A single tryptophan gives this site its character. It sits exposed on a strand of the target, a lipoprotein from Pseudoalteromonas, with aspartates on one side and a lysine on the other. A broad aromatic surface like this rewards hydrophobic and aromatic partners, while the charged neighbors call for hydrogen bonds and opposite charge.

The binder is a nanobody, a small antibody domain that grips mainly through three loops, CDR1, CDR2 and CDR3. Both the structures and the binding changes described here were computed by a model that judged predicted interfaces; nothing was measured.

Target sequence: MKKCLFFSLFPFFIFGCATPYKPNGMGGGYDDWKLGEGLYRVAFHGNGHSTKQQVNDYWHRRSSELCNGDYEVLEVHKTVSVMGISGELSSSLSVNQEAEIPIQIGKIQCL

Starting nanobody: QVQLQESGGGLVQAGGSLRLSCAASGNIADVASMGWYRQAPGKEREFVAAILWTGITLYADSVKGRFTISRDNAKNTVYLQMNSLKPEDTAVYYCASGSRRYWGQGTQVTVSS

Here is the predicted structure of the unmutated complex.
Amino acid sequence: MKKCLFFSLFPFFIFGCATPYKPNGMGGGYDDWKLGEGLYRVAFHGNGHSTKQQVNDYWHRRSSELCNGDYEVLEVHKTVSVMGISGELSSSLSVNQEAEIPIQIGKIQCL
Amino acid sequence: QVQLQESGGGLVQAGGSLRLSCAASGNIADVASMGWYRQAPGKEREFVAAILWTGITLYADSVKGRFTISRDNAKNTVYLQMNSLKPEDTAVYYCASGSRRYWGQGTQVTVSS
């Protein structure tokens, strides 16, 4: 089975399902900061359902998009943030399970 | 739609300090990281600092140890504390969200020697 629990009856499962590939916000996404000519700091933020591999794949996808092609990885740091469930949704404040949220941050030079 | 509003710029002597603020309003769920770029006359806009929603901070090498970025989530406001200011820090400072999605209008910082 996938890494995500689906309740196929409702669109809500979209948010609780896959790691979205979008600008970072609710549910995760990419953040990038241009540091100079062809030089970027790239981060990808997972959610509580993300695997490290998904985050890595998306980190590289964003890096390729920023460079319109090949790039050199100058730095990469992979970490996990531990936080309570749904803090940003605020209504589900049954502070119970810790979610490991994979994060990948690095620096690239476009070739 | 998100609006970013900078404040706190001004004139300061070398060695002095300023604190910039960037308040976000509107659809703040669309904003996870916030940070600062700056642009001096005749130069390209350059990265200064950013803070991710997790609290992870990023700094340009030229400002490490002198500038500190912080976030007040209750106010949806990011602060840039700028210490030990140098004339080369003179620029218009722009607040931005991650991936350069949203921008403020800029605030002038002038450091005289």

Numbering runs sequentially along each chain, not by an antibody scheme. The tryptophan is target Trp33. In the starting model, binder Tyr37, Phe47, Ala50 and Ala96 packed against it. Binder Ser33 and Ser99 hydrogen-bonded to target Asp31 and Asp32, while binder Leu52 and Trp53 lay on target His45 and binder Leu58 on target Arg41. Two pairs of like charge sat close: binder Glu44 near target Glu37, and binder Arg100 near target Lys34.

Each mutant below was compared with the baseline, the best design so far. A mutant that ranked higher became the new baseline; otherwise the baseline stayed.

### Trial 1: G35R + G98L + R101L

These substitutions placed an arginine in CDR1 and two leucines in CDR3. The mutant ranked far lower, and the baseline stayed. Binder Gly35 and Gly98 had only grazed target Trp33, with Gly98 also near Asp31 and Asp32, while binder Arg101 lay against target Pro23. The model found no convincing placement for the mutant, so its new contacts cannot be read. Large side chains in place of two glycines may have crowded the tryptophan.

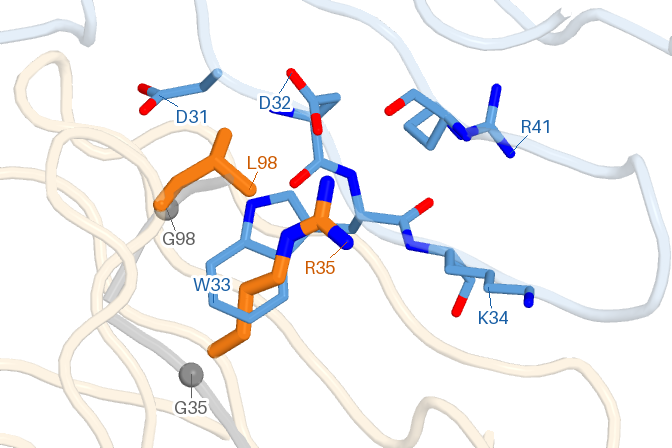
G98L and G35R laid onto the earlier design's pose, with the old side chains gray, the new ones orange and target residues Asp31, Asp32, Trp33, Lys34 and Arg41 blue. In every panel, a dashed line is a polar contact in that particular model; the description keeps to bonds found in a majority of the models.

### Trial 2: S99N

This single substitution in CDR3 exchanged one polar side chain for a larger one. Predicted affinity decreased sharply, leaving the baseline unchanged. Binder Ser99 had been busy: it packed on target Tyr30, and both its side chain and its backbone hydrogen-bonded with target Asp32. With asparagine, no reliable pose emerged. Since asparagine can also form hydrogen bonds, its extra size is the likelier problem.

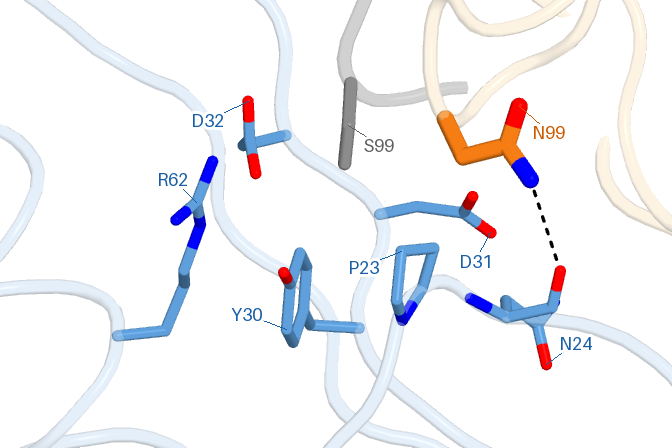
S99N beside target residues Pro23, Asn24, Tyr30, Asp31, Asp32 and Arg62.

### Trial 3: A50W + W53L + A96R

Two CDR2 positions and one in CDR3 changed together. The mutant was predicted to bind far worse, and the baseline held. Binder Ala50 and Ala96 had both packed on target Trp33, and binder Trp53 on target His45. The model could not place the mutant with confidence. Swapping two small alanines for much bulkier residues may have left too little room around the tryptophan, though the trial cannot separate the three changes.

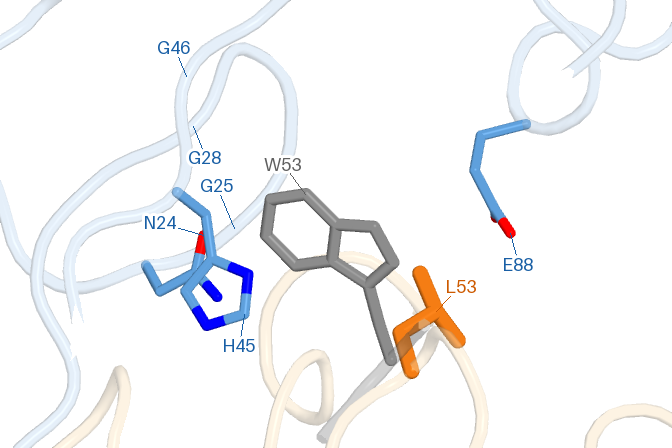
W53L laid onto the earlier design's pose, near target residues Asn24, Gly25, Gly28, His45, Gly46 and Glu88.

### Trial 4: S33P + L52F + I56K

Here CDR1 received a proline, and CDR2 a phenylalanine and a lysine. The combination was expected to hurt binding badly, so the baseline remained. Binder Ser33 had hydrogen-bonded to target Asp31, Leu52 had packed on target His45, and Ile56 had brushed target Ile105. The mutant gave no dependable pose. One plausible contributor is the lysine, whose charge is a poor match for a hydrophobic isoleucine.

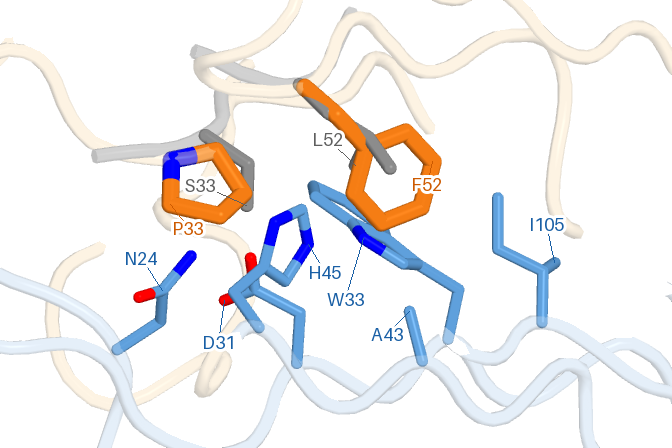
L52F and S33P near target residues Asn24, Asp31, Trp33, Ala43, His45 and Ile105.

### Trial 5: L58I + S97N

One substitution sat late in CDR2, the other in CDR3. This mutant ranked far lower than the baseline, which was kept. Binder Leu58 had packed on target Arg41, and binder Ser97 had only skimmed target Trp33. Both replacements were chemically mild: isoleucine is as hydrophobic as leucine, and asparagine is polar like serine. The model nevertheless lost its confident placement, and the known contacts do not explain why.

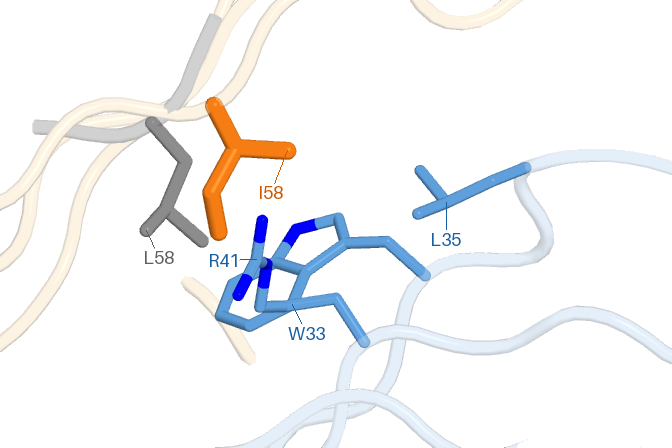
L58I near target residues Trp33, Leu35 and Arg41.

### Trial 6: A32S + L52D + G98S

Each loop changed once, and every new side chain was more polar than the old. The mutant was predicted to improve binding and became the new baseline.

Binder Ser32 kept its packing on target Asn24 and added a hydrogen bond to that residue's backbone. Binder Ser98 hydrogen-bonded to target Asp31 and packed on Asp31 and Trp33, where glycine had made only light contact. There were costs: binder Asp52 merely grazed target His45, Trp53 lost its packing there, Ser33 lost its hydrogen bond to Asp31, and Ser99 left Tyr30. The new hydrogen bonds may have outweighed these losses, but the three substitutions arrived together and cannot be credited separately.

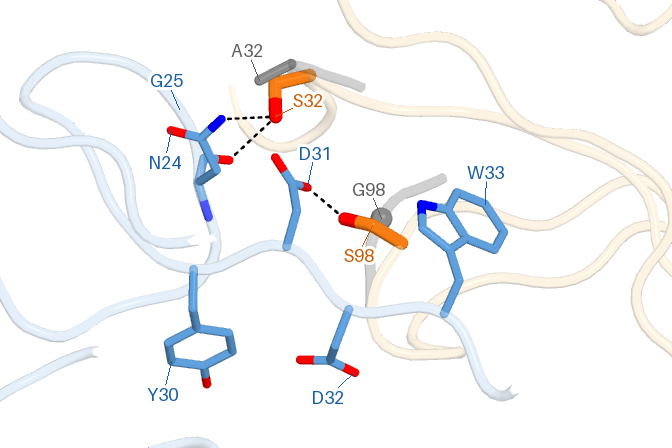
G98S and A32S near target residues Asn24, Gly25, Tyr30, Asp31, Asp32 and Trp33.

### Trial 7: S32M + I56T + S98T

This mutant altered both of the recently introduced serines, plus Ile56 in CDR2. Its predicted affinity fell far below the baseline's, and none of the changes was kept. Binder Ser32 had hydrogen-bonded to the backbone of target Asn24, Ser98 had hydrogen-bonded to target Asp31, and Ile56 had touched target Arg41 lightly. No trustworthy pose came back. Methionine's side chain cannot replace the hydrogen bond of Ser32, which may be part of the reason.

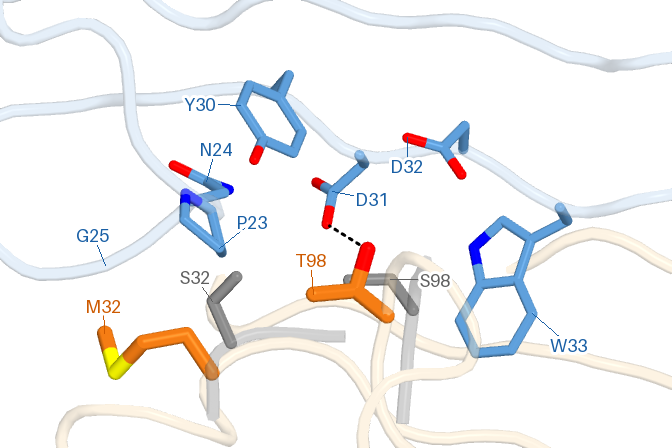
S98T and S32M near target residues Pro23, Asn24, Gly25, Tyr30, Asp31, Asp32 and Trp33.

### Trial 8: M34L + G35D + I56F

Two neighboring CDR1 residues and one in CDR2 were exchanged. The mutant ranked far lower; the baseline carried on. Binder Met34 and Gly35 had each made slight contact with target Trp33, and Ile56 with target Arg41. The model again settled on no convincing arrangement. A charged aspartate replacing glycine next to a large aromatic residue is a plausible source of trouble, though the other two changes may have contributed.

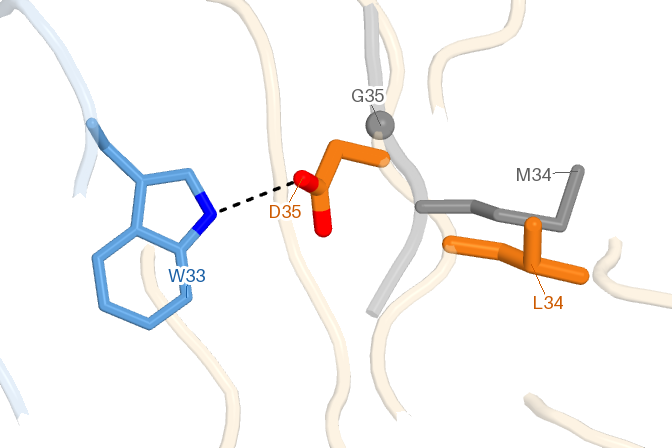
G35D and M34L near target residue Trp33.

### Trial 9: L58F + S99G

CDR2 gained an aromatic ring, while CDR3 lost a side chain. This pair was predicted to improve binding, and the mutant became the baseline.

Binder Leu58 had packed only on target Arg41; Phe58 packed on Trp33 and Leu35 as well. Binder Gly99 kept the backbone-to-backbone hydrogen bond with target Asp32 but gave up the side-chain one. Elsewhere, binder Asp52 formed a salt bridge with target Arg41, and Ser33 packed on Trp33 and exchanged its hydrogen bond there for one to Asp31. Ser32 lost its hydrogen bond to the backbone of Asn24, and Arg101 lost its packing on Pro23. The larger hydrophobic surface of phenylalanine probably helped, though the pairing leaves its share uncertain.

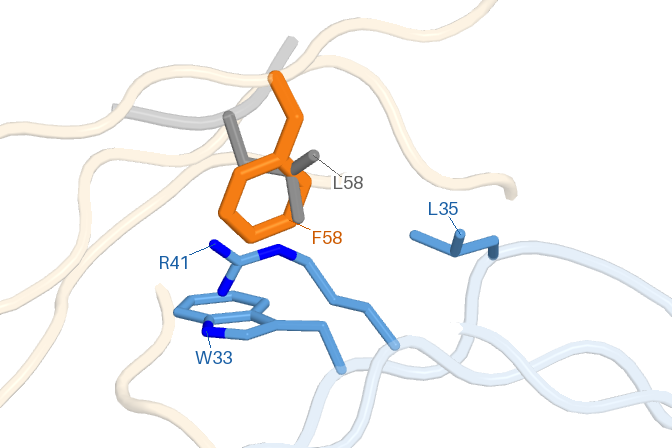
L58F near target residues Trp33, Leu35 and Arg41.

### Trial 10: W53I

A single CDR2 tryptophan became isoleucine. The mutant ranked level with the baseline, so it was not adopted. That is striking given what was lost: binder Trp53 had packed on target Asp31, Ala43, His45 and Ile103 and hydrogen-bonded to His45, whereas Ile53 only grazed Asn24. At the same time, binder Ser32 gained a hydrogen bond to target Asn24, and Ser33 one to target Trp33. These may have offset the lost packing.

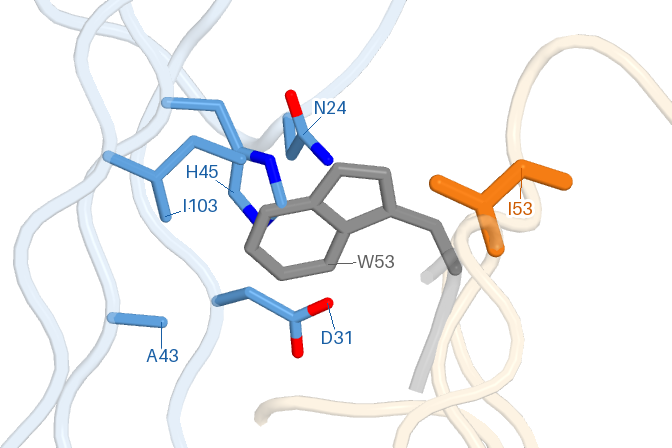
W53I near target residues Asn24, Asp31, Ala43, His45 and Ile103.

### Trial 11: G99H

Glycine in CDR3 gave way to a large, polar aromatic side chain. The substitution was predicted to impair binding, and the baseline was retained. On contacts alone this is surprising. Binder His99 packed on target Pro23, Tyr30, Asp31 and Asp32, hydrogen-bonded to the backbone of Tyr30, and kept the backbone pairing with Asp32. Yet binder Asp52 lost its salt bridge with target Arg41, and Trp53 its packing on Asp31. Losing that charge pairing may explain part of the drop; the gained contacts do not.

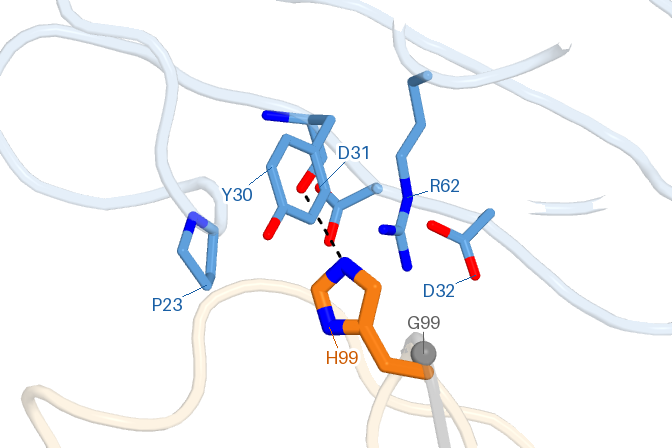
G99H near target residues Pro23, Tyr30, Asp31, Asp32 and Arg62.

### Trial 12: S98M + G99K

Two adjacent CDR3 residues received long side chains. The mutant ranked far lower, leaving the baseline in place. Binder Ser98 had hydrogen-bonded to target Asp31 and packed on Trp33, while Gly99 had offered its backbone to Asp32. A lysine near aspartates might look attractive on charge grounds, yet no confident pose appeared. Methionine's inability to replace the serine's hydrogen bond is one possible reason.

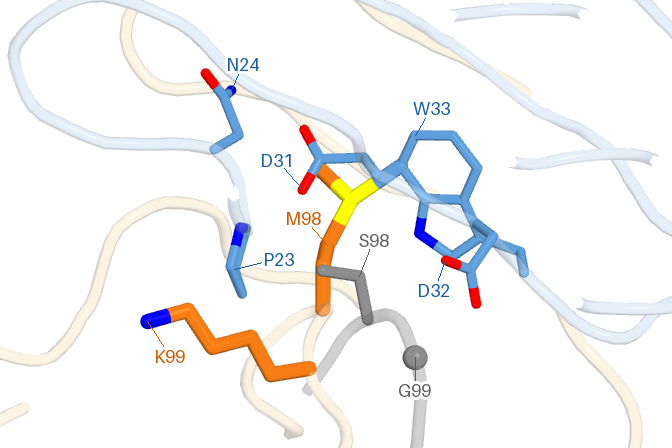
S98M and G99K near target residues Pro23, Asn24, Asp31, Asp32 and Trp33.

### Trial 13: F58N

This substitution tested the CDR2 phenylalanine alone, replacing it with a smaller polar residue. Predicted affinity dropped severely, and the baseline stayed. Binder Asn58 still packed on target Arg41 but lost Trp33 and Leu35, and the whole pose shifted. Binder Asp52 lost its salt bridge with Arg41 and ended up near the like-charged Asp31, while Trp53 left Asp31 and Ala43. New hydrogen bonds from binder Ser32 and Ser98 to the backbones of Asn24 and Asp32 did not compensate. Asparagine probably offers too little hydrophobic surface for this spot.

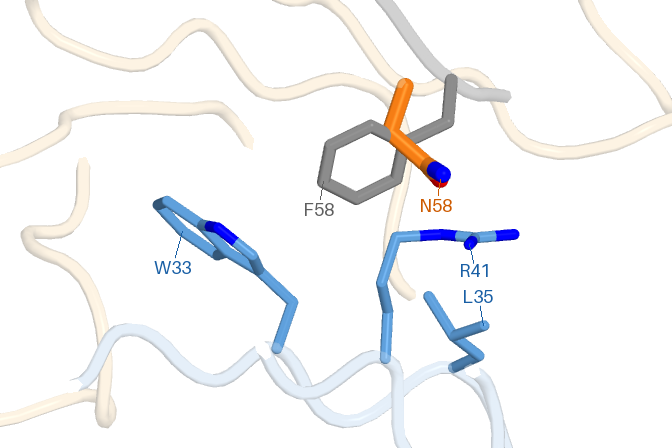
F58N near target residues Trp33, Leu35 and Arg41.

### Trial 14: R100Q

A positive CDR3 side chain became a neutral, polar one. The mutant was predicted to bind about as well as the baseline, which was therefore kept. Binder Arg100 had packed on target Lys34 despite their like charge. Gln100 removed that clash, hydrogen-bonded to the backbones of Asp32 and Lys34, and packed on Trp33. Against this, binder Ser32 lost its hydrogen bond to Asp31, Ser33 its packing on Trp33, and Asp52 moved close to like-charged Asp31. The gains and losses may simply have balanced.

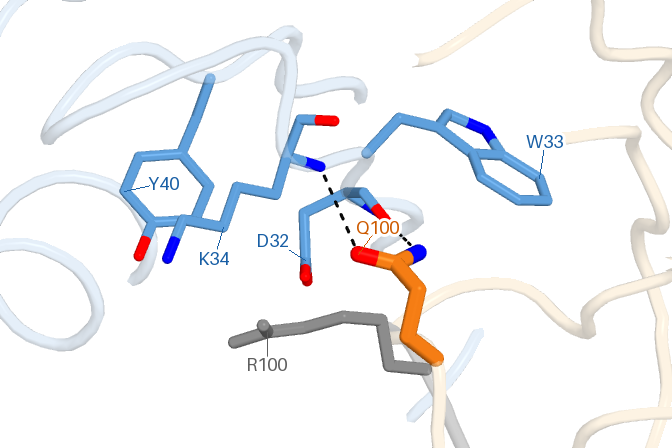
R100Q near target residues Asp32, Trp33, Lys34 and Tyr40.

### Trial 15: T54L

One CDR2 threonine became leucine. The mutant ranked higher and became the new baseline. Binder Thr54 had made no lasting contact with the target, whereas Leu54 packed on target Ile103. Matching one hydrophobic side chain with another is the likely reason, and because nothing else was changed, the predicted gain belongs to this substitution.

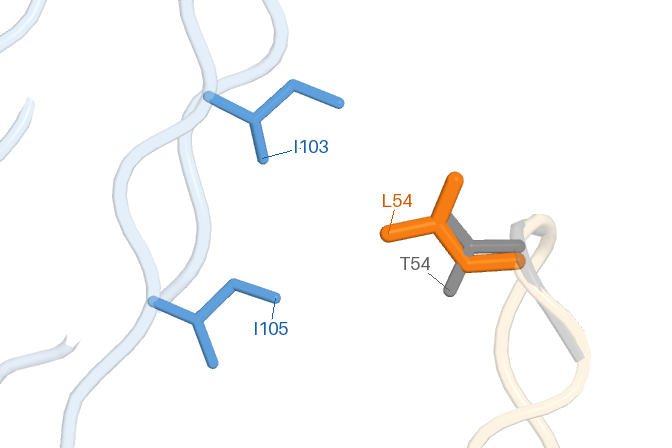
T54L near target residues Ile103 and Ile105.

### Trial 16: I56S + F58I + A96L

Two CDR2 residues and one in CDR3 changed at once. The mutant was expected to bind far less well, so the baseline persisted. Binder Leu96 did pack on target Trp33, which Ala96 had only grazed. But Ile58 kept only Arg41, losing Trp33 and Leu35, and Ser56 no longer reached Ile105. Binder Asp52 also lost its salt bridge with Arg41, and Trp53 its packing on Ala43 and Ile103. The smaller, non-aromatic side chain at position 58 may have mattered, although the mixture hides its share.

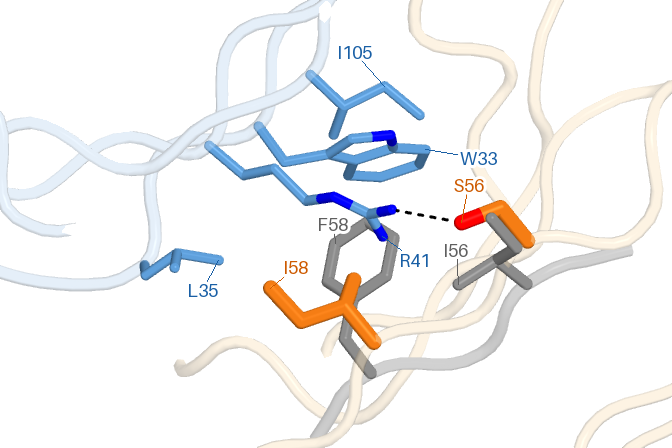
F58I and I56S near target residues Trp33, Leu35, Arg41 and Ile105.

### Trial 17: L54V + F58Q

Both substitutions fell in CDR2, trimming one hydrophobic residue and making another polar. Predicted affinity decreased greatly, and the baseline was unchanged. Binder Val54 only skimmed target His45, Ser81 and Ile103. Gln58 hydrogen-bonded to and packed on Arg41 but gave up Trp33 and Leu35. Binder Ile56 gained packing on Ile105, and Ser98 gained contacts with Asp31 and the backbone of Asp32; Ser32 lost its contacts with Asn24 and Asp31, and Asp52 its salt bridge. Reduced hydrophobic contact is a reasonable explanation for the pair as a whole.

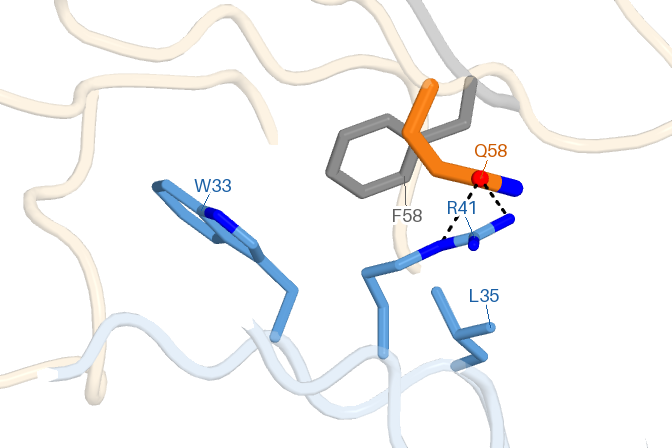
F58Q near target residues Trp33, Leu35 and Arg41.

### Trial 18: F58Y + A96Q + R100L

Phe58 in CDR2 became tyrosine, while two CDR3 residues also changed. The mutant ranked far below the baseline, which stayed. Binder Phe58 had packed on target Trp33, Leu35 and Arg41, Ala96 had touched Trp33 lightly, and Arg100 had lain on Lys34. Tyrosine keeps the aromatic ring, and leucine removes a like charge, so neither looks obviously harmful. With no reliable pose, the contacts cannot say which change did the damage.

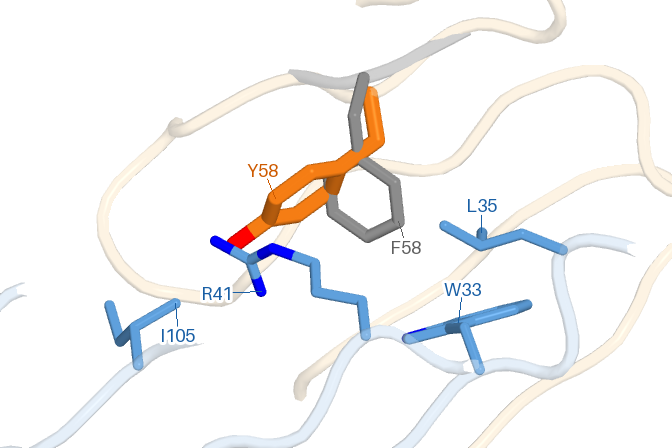
F58Y laid onto the earlier design's pose, near target residues Trp33, Leu35, Arg41 and Ile105.

### Trial 19: S33D + R100E

Two acidic residues entered, one in CDR1 and one in CDR3. The mutant was predicted to bind far worse, and the baseline was kept. Binder Asp33 packed on target Asp31 and Trp33 and hydrogen-bonded to Trp33, but it placed a negative charge close to that of Asp31. Binder Glu100, despite carrying the opposite charge to target Lys34, only grazed it. Trp53 also lost its packing on Asp31 and Ala43. Repulsion between the two aspartates is a likely contributor.

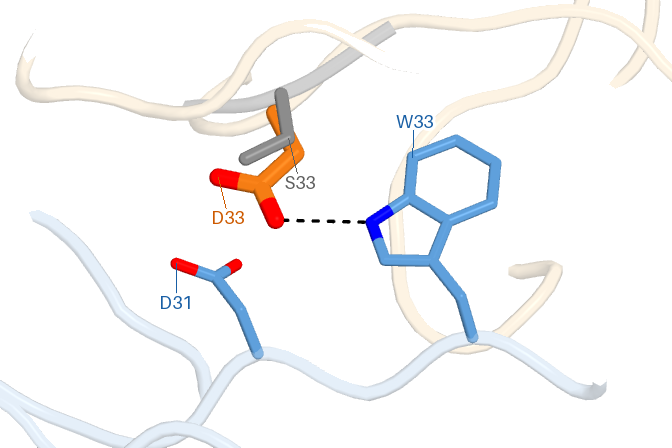
S33D near target residues Asp31 and Trp33.

### The resulting design

The best design was the T54L mutant from trial 15. It differed from the start by A32S, L52D, T54L, L58F, G98S and S99G, and its predicted affinity was far higher.

Final nanobody: QVQLQESGGGLVQAGGSLRLSCAASGNIADVSSMGWYRQAPGKEREFVAAIDWLGITFYADSVKGRFTISRDNAKNTVYLQMNSLKPEDTAVYYCASSGRRYWGQGTQVTVSS

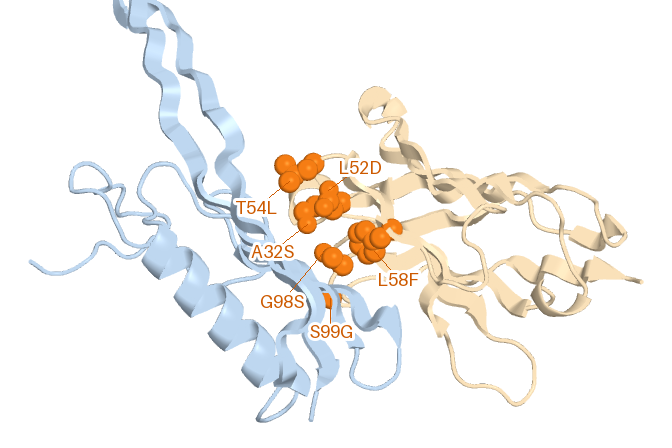
The whole final complex, with the target pale blue, the binder pale orange and the side chains that differ from the start shown as orange spheres.

### What this target wants from a binder

The predictions favored a hydrophobic core around target Trp33, ringed by small polar contacts. Binder Tyr37, Phe47 and Ala50 packed on the tryptophan throughout the accepted designs. Position 58 wanted phenylalanine, which also covered target Leu35 and Arg41. Asparagine alone was predicted to be much worse there; isoleucine, glutamine and tyrosine also fared badly, but only alongside other changes. Position 54 favored leucine, against target Ile103.

Near target Asp31 and Asp32, the predictions favored modest side chains: serine at 33 and 98, and glycine at 99. Asparagine and histidine each ranked lower at 99 when tested alone. An acidic residue at 33 is best avoided, though that evidence came from a pair. Serine at 32 suited target Asn24 and Asp31, and aspartate at 52 could pair with target Arg41, but both arrived in a group, so their individual value remains uncertain.

Some positions were more forgiving. Isoleucine matched tryptophan at 53, and glutamine matched arginine at 100. Bulky or charged replacements at the small residues 35, 50 and 96 accompanied large predicted losses, always in combinations, so they call for caution rather than a firm rule.